# Fitting a nanobody to a META domain surface

A proline in a surface loop is the landmark of this site on the META domain-containing protein from Hyphomicrobium. The starting nanobody surrounds it with framework and complementarity-determining region (CDR) side chains. All structures here are computed, and effects on binding are judged from those models rather than measured.

Target: MRAFEYAAVTTLMALALSGPSASAEEDIQIAGVTWLAEDIGGAGVVDNVASTLVIDAAGRASGSGGCNRFNGMAKIEDAKIAFGPLATSRKMCPPAVMDQERKFLQALERTSSFEIEGTFLRLLGEDGVALLRLVKSE

Starting nanobody: QVQLQESGGGLVQAGGSLRLSCAASAALSSLDFTGWYRQAPGKERAAAAAAWNNGGDYAADSVKGRFTISRDNAKNTVYLQMNSLKPEDTAVYYCAALNLRSWTFSYWGQGTQVTVSS

This is the structural model for those sequences.
Amino acid sequence: MRAFEYAAVTTLMALALSGPSASAEEDIQIAGVTWLAEDIGGAGVVDNVASTLVIDAAGRASGSGGCNRFNGMAKIEDAKIAFGPLATSRKMCPPAVMDQERKFLQALERTSSFEIEGTFLRLLGEDGVALLRLVKSE
Amino acid sequence: QVQLQESGGGLVQAGGSLRLSCAASAALSSLDFTGWYRQAPGKERAAAAAAWNNGGDYAADSVKGRFTISRDNAKNTVYLQMNSLKPEDTAVYYCAALNLRSWTFSYWGQGTQVTVSS
Repeated sequence: MRAFEYAAVTTLMALALSGPSASAEEDIQIAGVTWLAEDIGGAGVVDNVASTLVIDAAGRASGSGGCNRFNGMAKIEDAKIAFGPLATSRKMCPPAVMDQERKFLQALERTSSFEIEGTFLRLLGEDGVALLRLVKSE
Repeated sequence: QVQLQESGGGLVQAGGSLRLSCAASAALSSLDFTGWYRQAPGKERAAAAAAWNNGGDYAADSVKGRFTISRDNAKNTVYLQMNSLKPEDTAVYYCAALNLRSWTFSYWGQGTQVTVSS
């Protein structure tokens, strides 16, 4: 009886069924992964220009906007996420790269929630509008 | 538009303490995030200590246990208490804030220099 109860309650925690830790697993799923932007505001991305996002376990957000590195803070609660002010380096790149970077960073700052399906991450603004679509890079 | 003004920077010996202040031109209750970023010579500006209005304080590993962020809503002021200062803490310190209701506005102060002499 004890082994069955562990299989129904605790053992299936490795299988992540209906356990009360579902939100903790979603936090881990978005954190610790390098996300690579595929689409910014419905306009795709510039070839060979990577806009990336990593969120660590301490809630630090970092990556590249395309030209410059950025860092700041992220707050995650269930499917909600908000980014604090993003600090960037100050390199100059070609206009198309700078434009992608600006749009990417603005999309992060406007994000209020997220969805993960398989290897894809969508960052959503107010009203559920998709601001970014990213793919797991690692 | 929110204006942020830092004060309290200066020269201090290693092992000493300093308290930075950031006066906001709007009620702190309207700011969902307040934080202190710093930029050391040759380094990127990065978050040192920060707080979300309704939970979750952050401190970078290099300052954890030494730096404490706090708020005084009556004075519309955010503080950074810096203890056990090290020469590596030498940087320009910037106050930053965000109002999620406005979406497009991250606010930054002009910065205050902190120099820790060995």

That proline is target Pro85. Numbering runs sequentially along each chain, not by an antibody scheme. Every replacement is in the binder and is made on the running best, initially the starting nanobody.

## N54D+W103R+S106T

In CDR2, Asn54 hydrogen-bonds to target Lys75; in CDR3, Trp103 grazes target Arg110 and Ser106 rests on target Pro85. In silico, this design's affinity is on par with the running best, which stays.

Asp54 forms a salt bridge with target Lys75, Thr106 adds a hydrogen bond to target Glu109, and Arg103 finds no steady partner. The contacts do not explain why the new bonds bring no net gain.

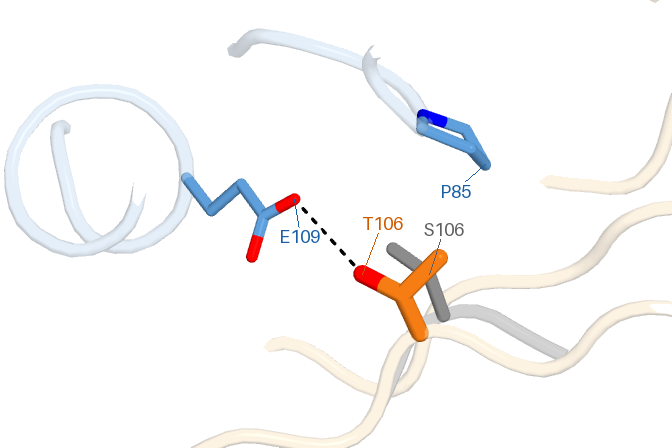
S106T beside target Pro85 and Glu109, with the old side chain gray, the new one orange and target residues blue. Each close-up shows one of several predicted models, with close polar atoms joined by dashes; the description keeps to bonds found in a majority of the models.

## F33Y+Y58E+S106A

Phe33 in CDR1 covers target Met73, Gly84 and Pro85, Tyr58 in CDR2 leans on that methionine, and Ser106 meets the proline. The variant is predicted to lose affinity and is set aside.

Glu58 and Ala106 keep their predecessors' partners, but Tyr33 leaves target Met73. Placing a carboxylate against the nonpolar methionine may also carry a cost.

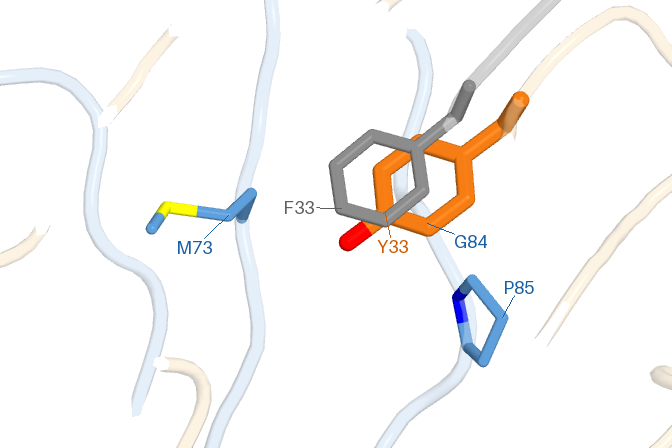
F33Y with target Met73, Gly84 and Pro85.

## Y58P+A97N

Tyr58 lies against target Met73, while Ala97 in CDR3 only brushes target Pro85. Placed in the running best, this pair shifts predicted binding very unfavorably.

No reliable pose emerges, so new contacts cannot be read. Proline restricts the backbone and lacks an amide hydrogen, which could distort this stretch of CDR2, though Asn97 may contribute.

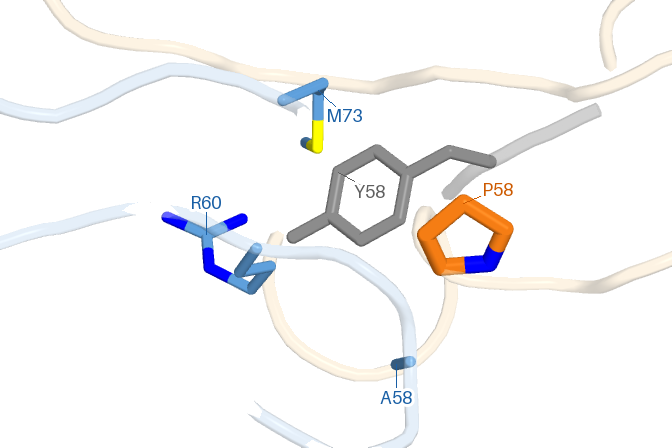
Y58P with target Ala58, Arg60 and Met73.

## Y58L+L98M

Tyr58 contacts target Met73, and Leu98 in CDR3 sits over target Gly84 and Pro85. Compared with the running best, the variant's modelled binding is judged worse.

Both new residues keep those contacts, and Met98 also reaches target Glu109. Binder Phe33 and Trp52 lose touch with target Met73, but this rearrangement does not clearly explain the decline.

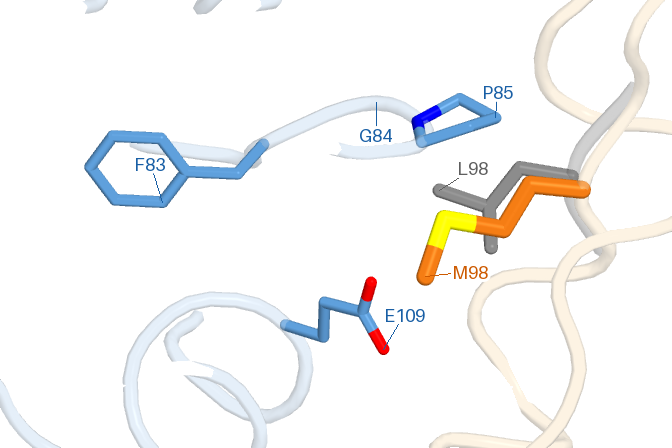
L98M with target Phe83, Gly84, Pro85 and Glu109.

## A50I+N54G

Ala50 in CDR2 has no steady target contact, whereas Asn54 hydrogen-bonds to target Lys75. These replacements leave the binder's predicted hold far looser than that of the running best.

The complex cannot be modelled with confidence. Branched isoleucine may need more room than position 50 offers, and glycine removes a bonding side chain while making the loop more flexible.

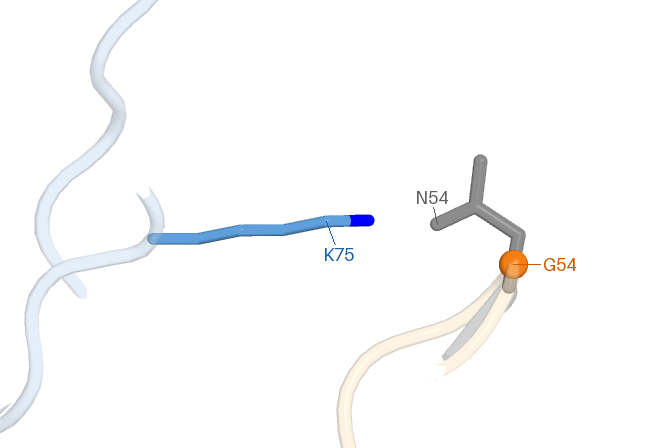
N54G near target Lys75, laid onto the earlier design's pose.

## F33Y+A50F+Y58I

Phe33 spans target Met73, Gly84 and Pro85, Tyr58 shares the methionine, and Ala50 lacks a regular partner. In silico, affinity declines steeply relative to the running best.

Again the binder has no dependable placement. Another bulky residue at position 50 strengthens the suspicion of crowding, although the accompanying replacements prevent a firm assignment.

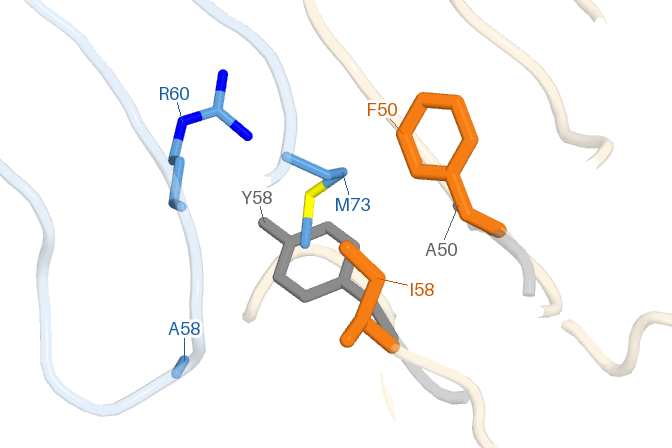
Y58I+A50F laid onto the earlier design's pose, with target Ala58, Arg60 and Met73.

## Y58Q+A59Y

Tyr58 rests on target Met73, and its CDR2 neighbor Ala59 makes no lasting contact. The variant is expected to gain affinity and becomes the running best.

Gln58 still touches the methionine and now hydrogen-bonds to the backbone of target Ala58 and Ala74. Tyr59 skims target Arg60 and Met73. Elsewhere, binder Ala50 meets the methionine as Phe33 and Trp52 leave it, and binder Asp61 forms a salt bridge with target Arg60.

That bridge also appears in the Y58E design, so it is evidently insufficient. Glutamine plausibly suits this spot because its neutral amide can both donate and accept hydrogen bonds, though Tyr59 may share the credit.

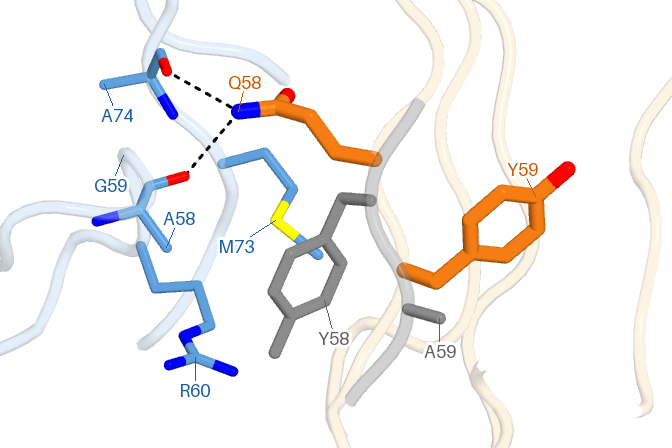
Y58Q+A59Y with target Ala58, Gly59, Arg60, Met73 and Ala74.

## W103E+S106A

In the running best, Trp103 lies against target Arg110 and Ser106 against target Pro85. The pair shifts computed binding favorably, and both replacements are carried forward.

Glu103 has no steady contact, so a salt bridge to the arginine is not a supported explanation. Ala106 stays on the proline, binder Phe105 settles onto target Gly84 and Glu109, and binder Tyr59 gains a backbone hydrogen bond with target Arg60. The benefit may come indirectly, from how CDR3 sits.

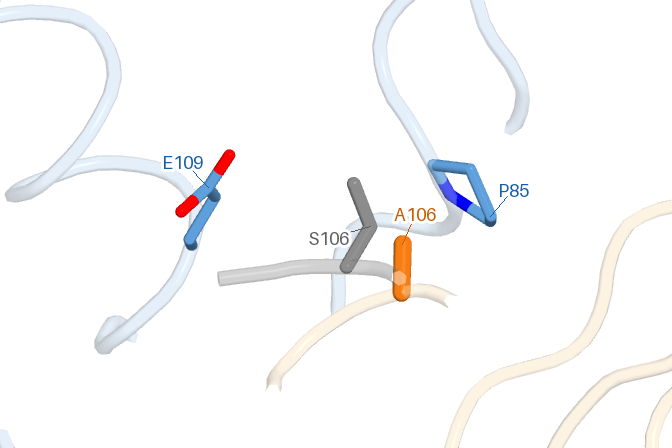
S106A with target Pro85 and Glu109.

## W52S+L98I

Trp52 in CDR2 stretches across target Ala74, Lys75, Ala82, Phe83 and Gly84, while Leu98 covers target Gly84 and Pro85. The replacements leave the modelled grip much looser.

Ile98 retains leucine's partners, but Ser52 scarcely reaches target Lys75. Losing the broad indole ring that covers these strands is the likeliest cause.

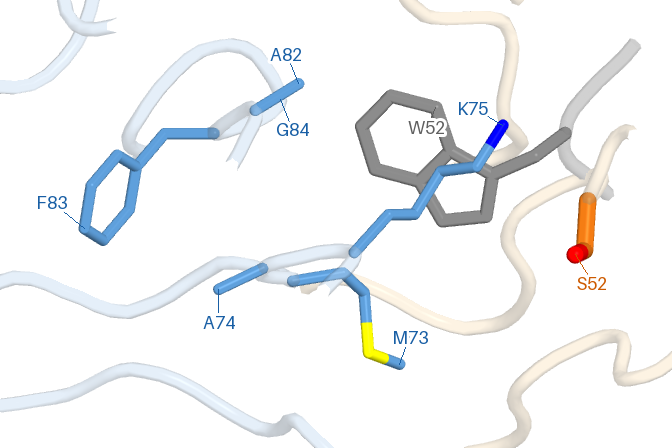
W52S with target Met73, Ala74, Lys75, Ala82, Phe83 and Gly84.

## F33I+F105R

Both binder phenylalanines touch target Gly84, with Phe33 also on target Pro85 and Phe105 on target Glu109. Computed affinity falls below that of the running best.

Ile33 keeps its partners. Arg105 remains on the glutamate but leaves the glycine, as does binder Trp52, and it comes against target Arg110. Charge repulsion and reduced aromatic cover probably both matter: glycine has no side chain, so it exposes backbone on which flat rings can lie.

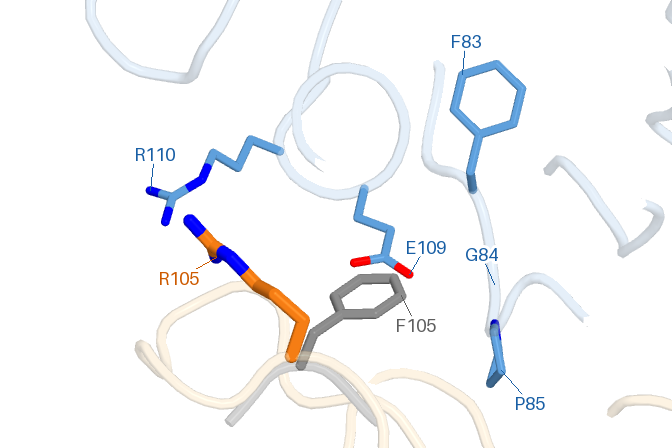
F105R with target Phe83, Gly84, Pro85, Glu109 and Arg110.

## N54F+Y59E+L98Q

Asn54 now only grazes target Lys75, Tyr59 has its backbone hydrogen bond with target Arg60, and Leu98 contacts target Gly84 and Pro85. Against the running best, predicted binding is judged worse.

Phe54 leans on the lysine, but Glu59 and Gln98 make only glancing contacts. Binder Asp61 loses its salt bridge, and Gln58 its bond to target Ala58, suggesting that both the CDR2 and CDR3 sides are disturbed.

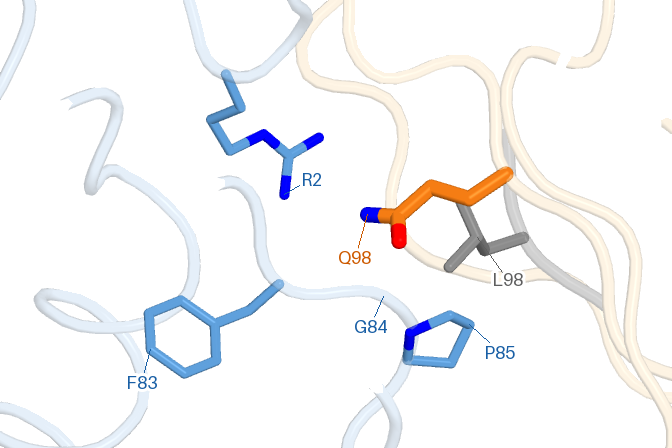
L98Q with target Arg2, Phe83, Gly84 and Pro85.

## W52Q+F105S+A106L

Trp52 covers the target strands bearing Lys75 and Phe83, Phe105 meets target Gly84 and Glu109, and Ala106 touches target Pro85. The variant is predicted to suffer a large loss of affinity.

No trustworthy pose results. Exchanging aromatic rings for smaller polar groups probably removes much of the packing, and leucine may crowd the proline.

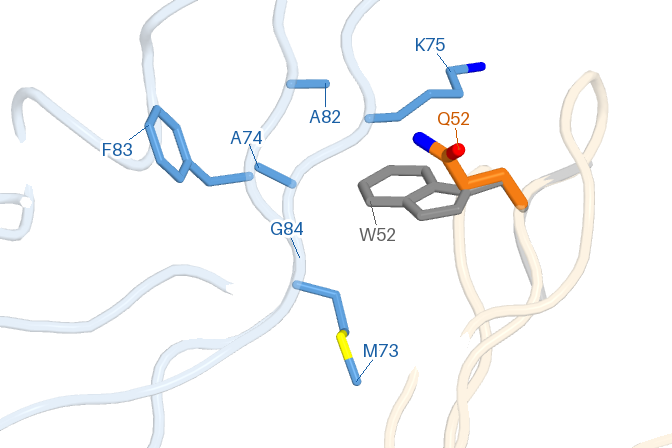
W52Q laid onto the earlier design's pose, with target Met73 to Lys75 and Ala82 to Gly84.

## F33I+N54D

Phe33 rests on target Gly84 and Pro85, and Asn54 lightly touches target Lys75. In the running best, this pair shifts modelled binding sharply for the worse.

Asp54 makes a salt bridge with the lysine and Ile33 keeps its contacts, yet binder Trp52 and Phe105 both leave target Gly84. Since Trp52 does so in both F33I designs, the Phe33 ring may help position its neighbors.

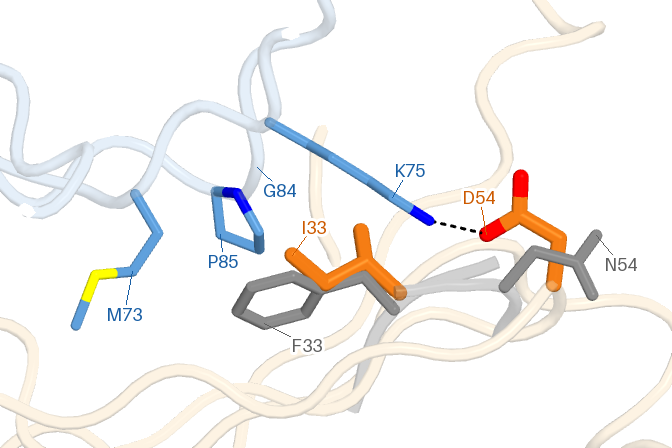
F33I+N54D with target Met73, Lys75, Gly84 and Pro85.

## N54D+L98R+E103W

Asn54 brushes target Lys75, Leu98 sits on target Gly84 and Pro85, and Glu103 has no steady partner. The replacements leave the predicted hold tighter, making this design the running best.

Asp54 pairs with the lysine, while Arg98 stays on the proline and hydrogen-bonds to the backbone of target Phe83 and Glu109. Restored Trp103 makes no steady contact. Binder Leu100 gains target Ala82, and Phe105 extends to target Pro85 and Leu86.

Arginine may fit because its long stem preserves packing while its tip donates hydrogen bonds, but its contribution is not isolated.

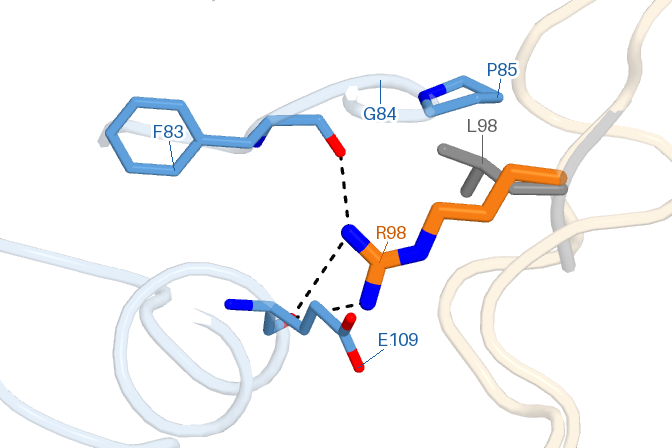
L98R with target Phe83, Gly84, Pro85 and Glu109.

## A50E+Q58I+R98W

Ala50 and Gln58 touch target Met73. Gln58 also bonds to the target backbone at Ala58 and Ala74, as Arg98 does at target Phe83 and Glu109. In silico, affinity drops far below that of the running best.

The pose is too uncertain to interpret. Isoleucine cannot reproduce glutamine's hydrogen bonds, tryptophan is unlikely to match arginine's, and glutamate probably brings bulk and charge into a tight space.

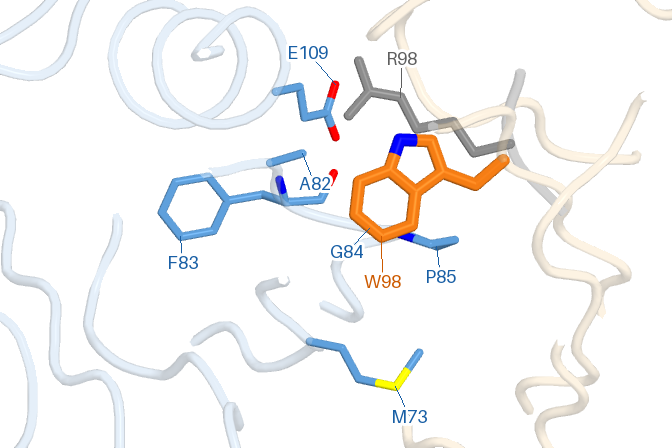
R98W with target Met73, Ala82 to Pro85, and Glu109.

## The resulting nanobody

The overall best carries N54D+Y58Q+A59Y+L98R+S106A. Its interface is modelled confidently, and its predicted binding is far better than the start's.

Final sequence: QVQLQESGGGLVQAGGSLRLSCAASAALSSLDFTGWYRQAPGKERAAAAAAWNDGGDQYADSVKGRFTISRDNAKNTVYLQMNSLKPEDTAVYYCAARNLRSWTFAYWGQGTQVTVSS

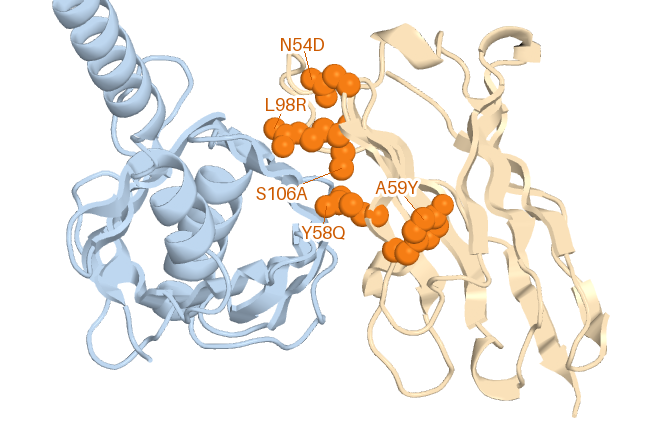
The whole final complex, with the target pale blue, the binder pale orange and side chains that differ from the start as orange spheres.

## What this target wants

The predictions favor close packing around target Gly84 and Pro85, supplied by binder aromatics Phe33, Tyr37, Phe105 and Trp108, with small alanines at 96 and 106. Binder Trp52 provides a broad ring across the adjoining strands.

Around that core, they favor side chains that both pack and hydrogen-bond to target backbone: glutamine at binder position 58 and arginine at 98. Binder Asp54 and Asp61 complement target Lys75 and Arg60, though neither salt bridge guarantees a gain.

They disfavor designs that enlarge binder Ala50, remove the rings at 33, 52 or 105, put aliphatic, acidic or proline residues at 58, or press a positive charge against target Arg110. Because every design combines replacements, these preferences remain inferences about each position.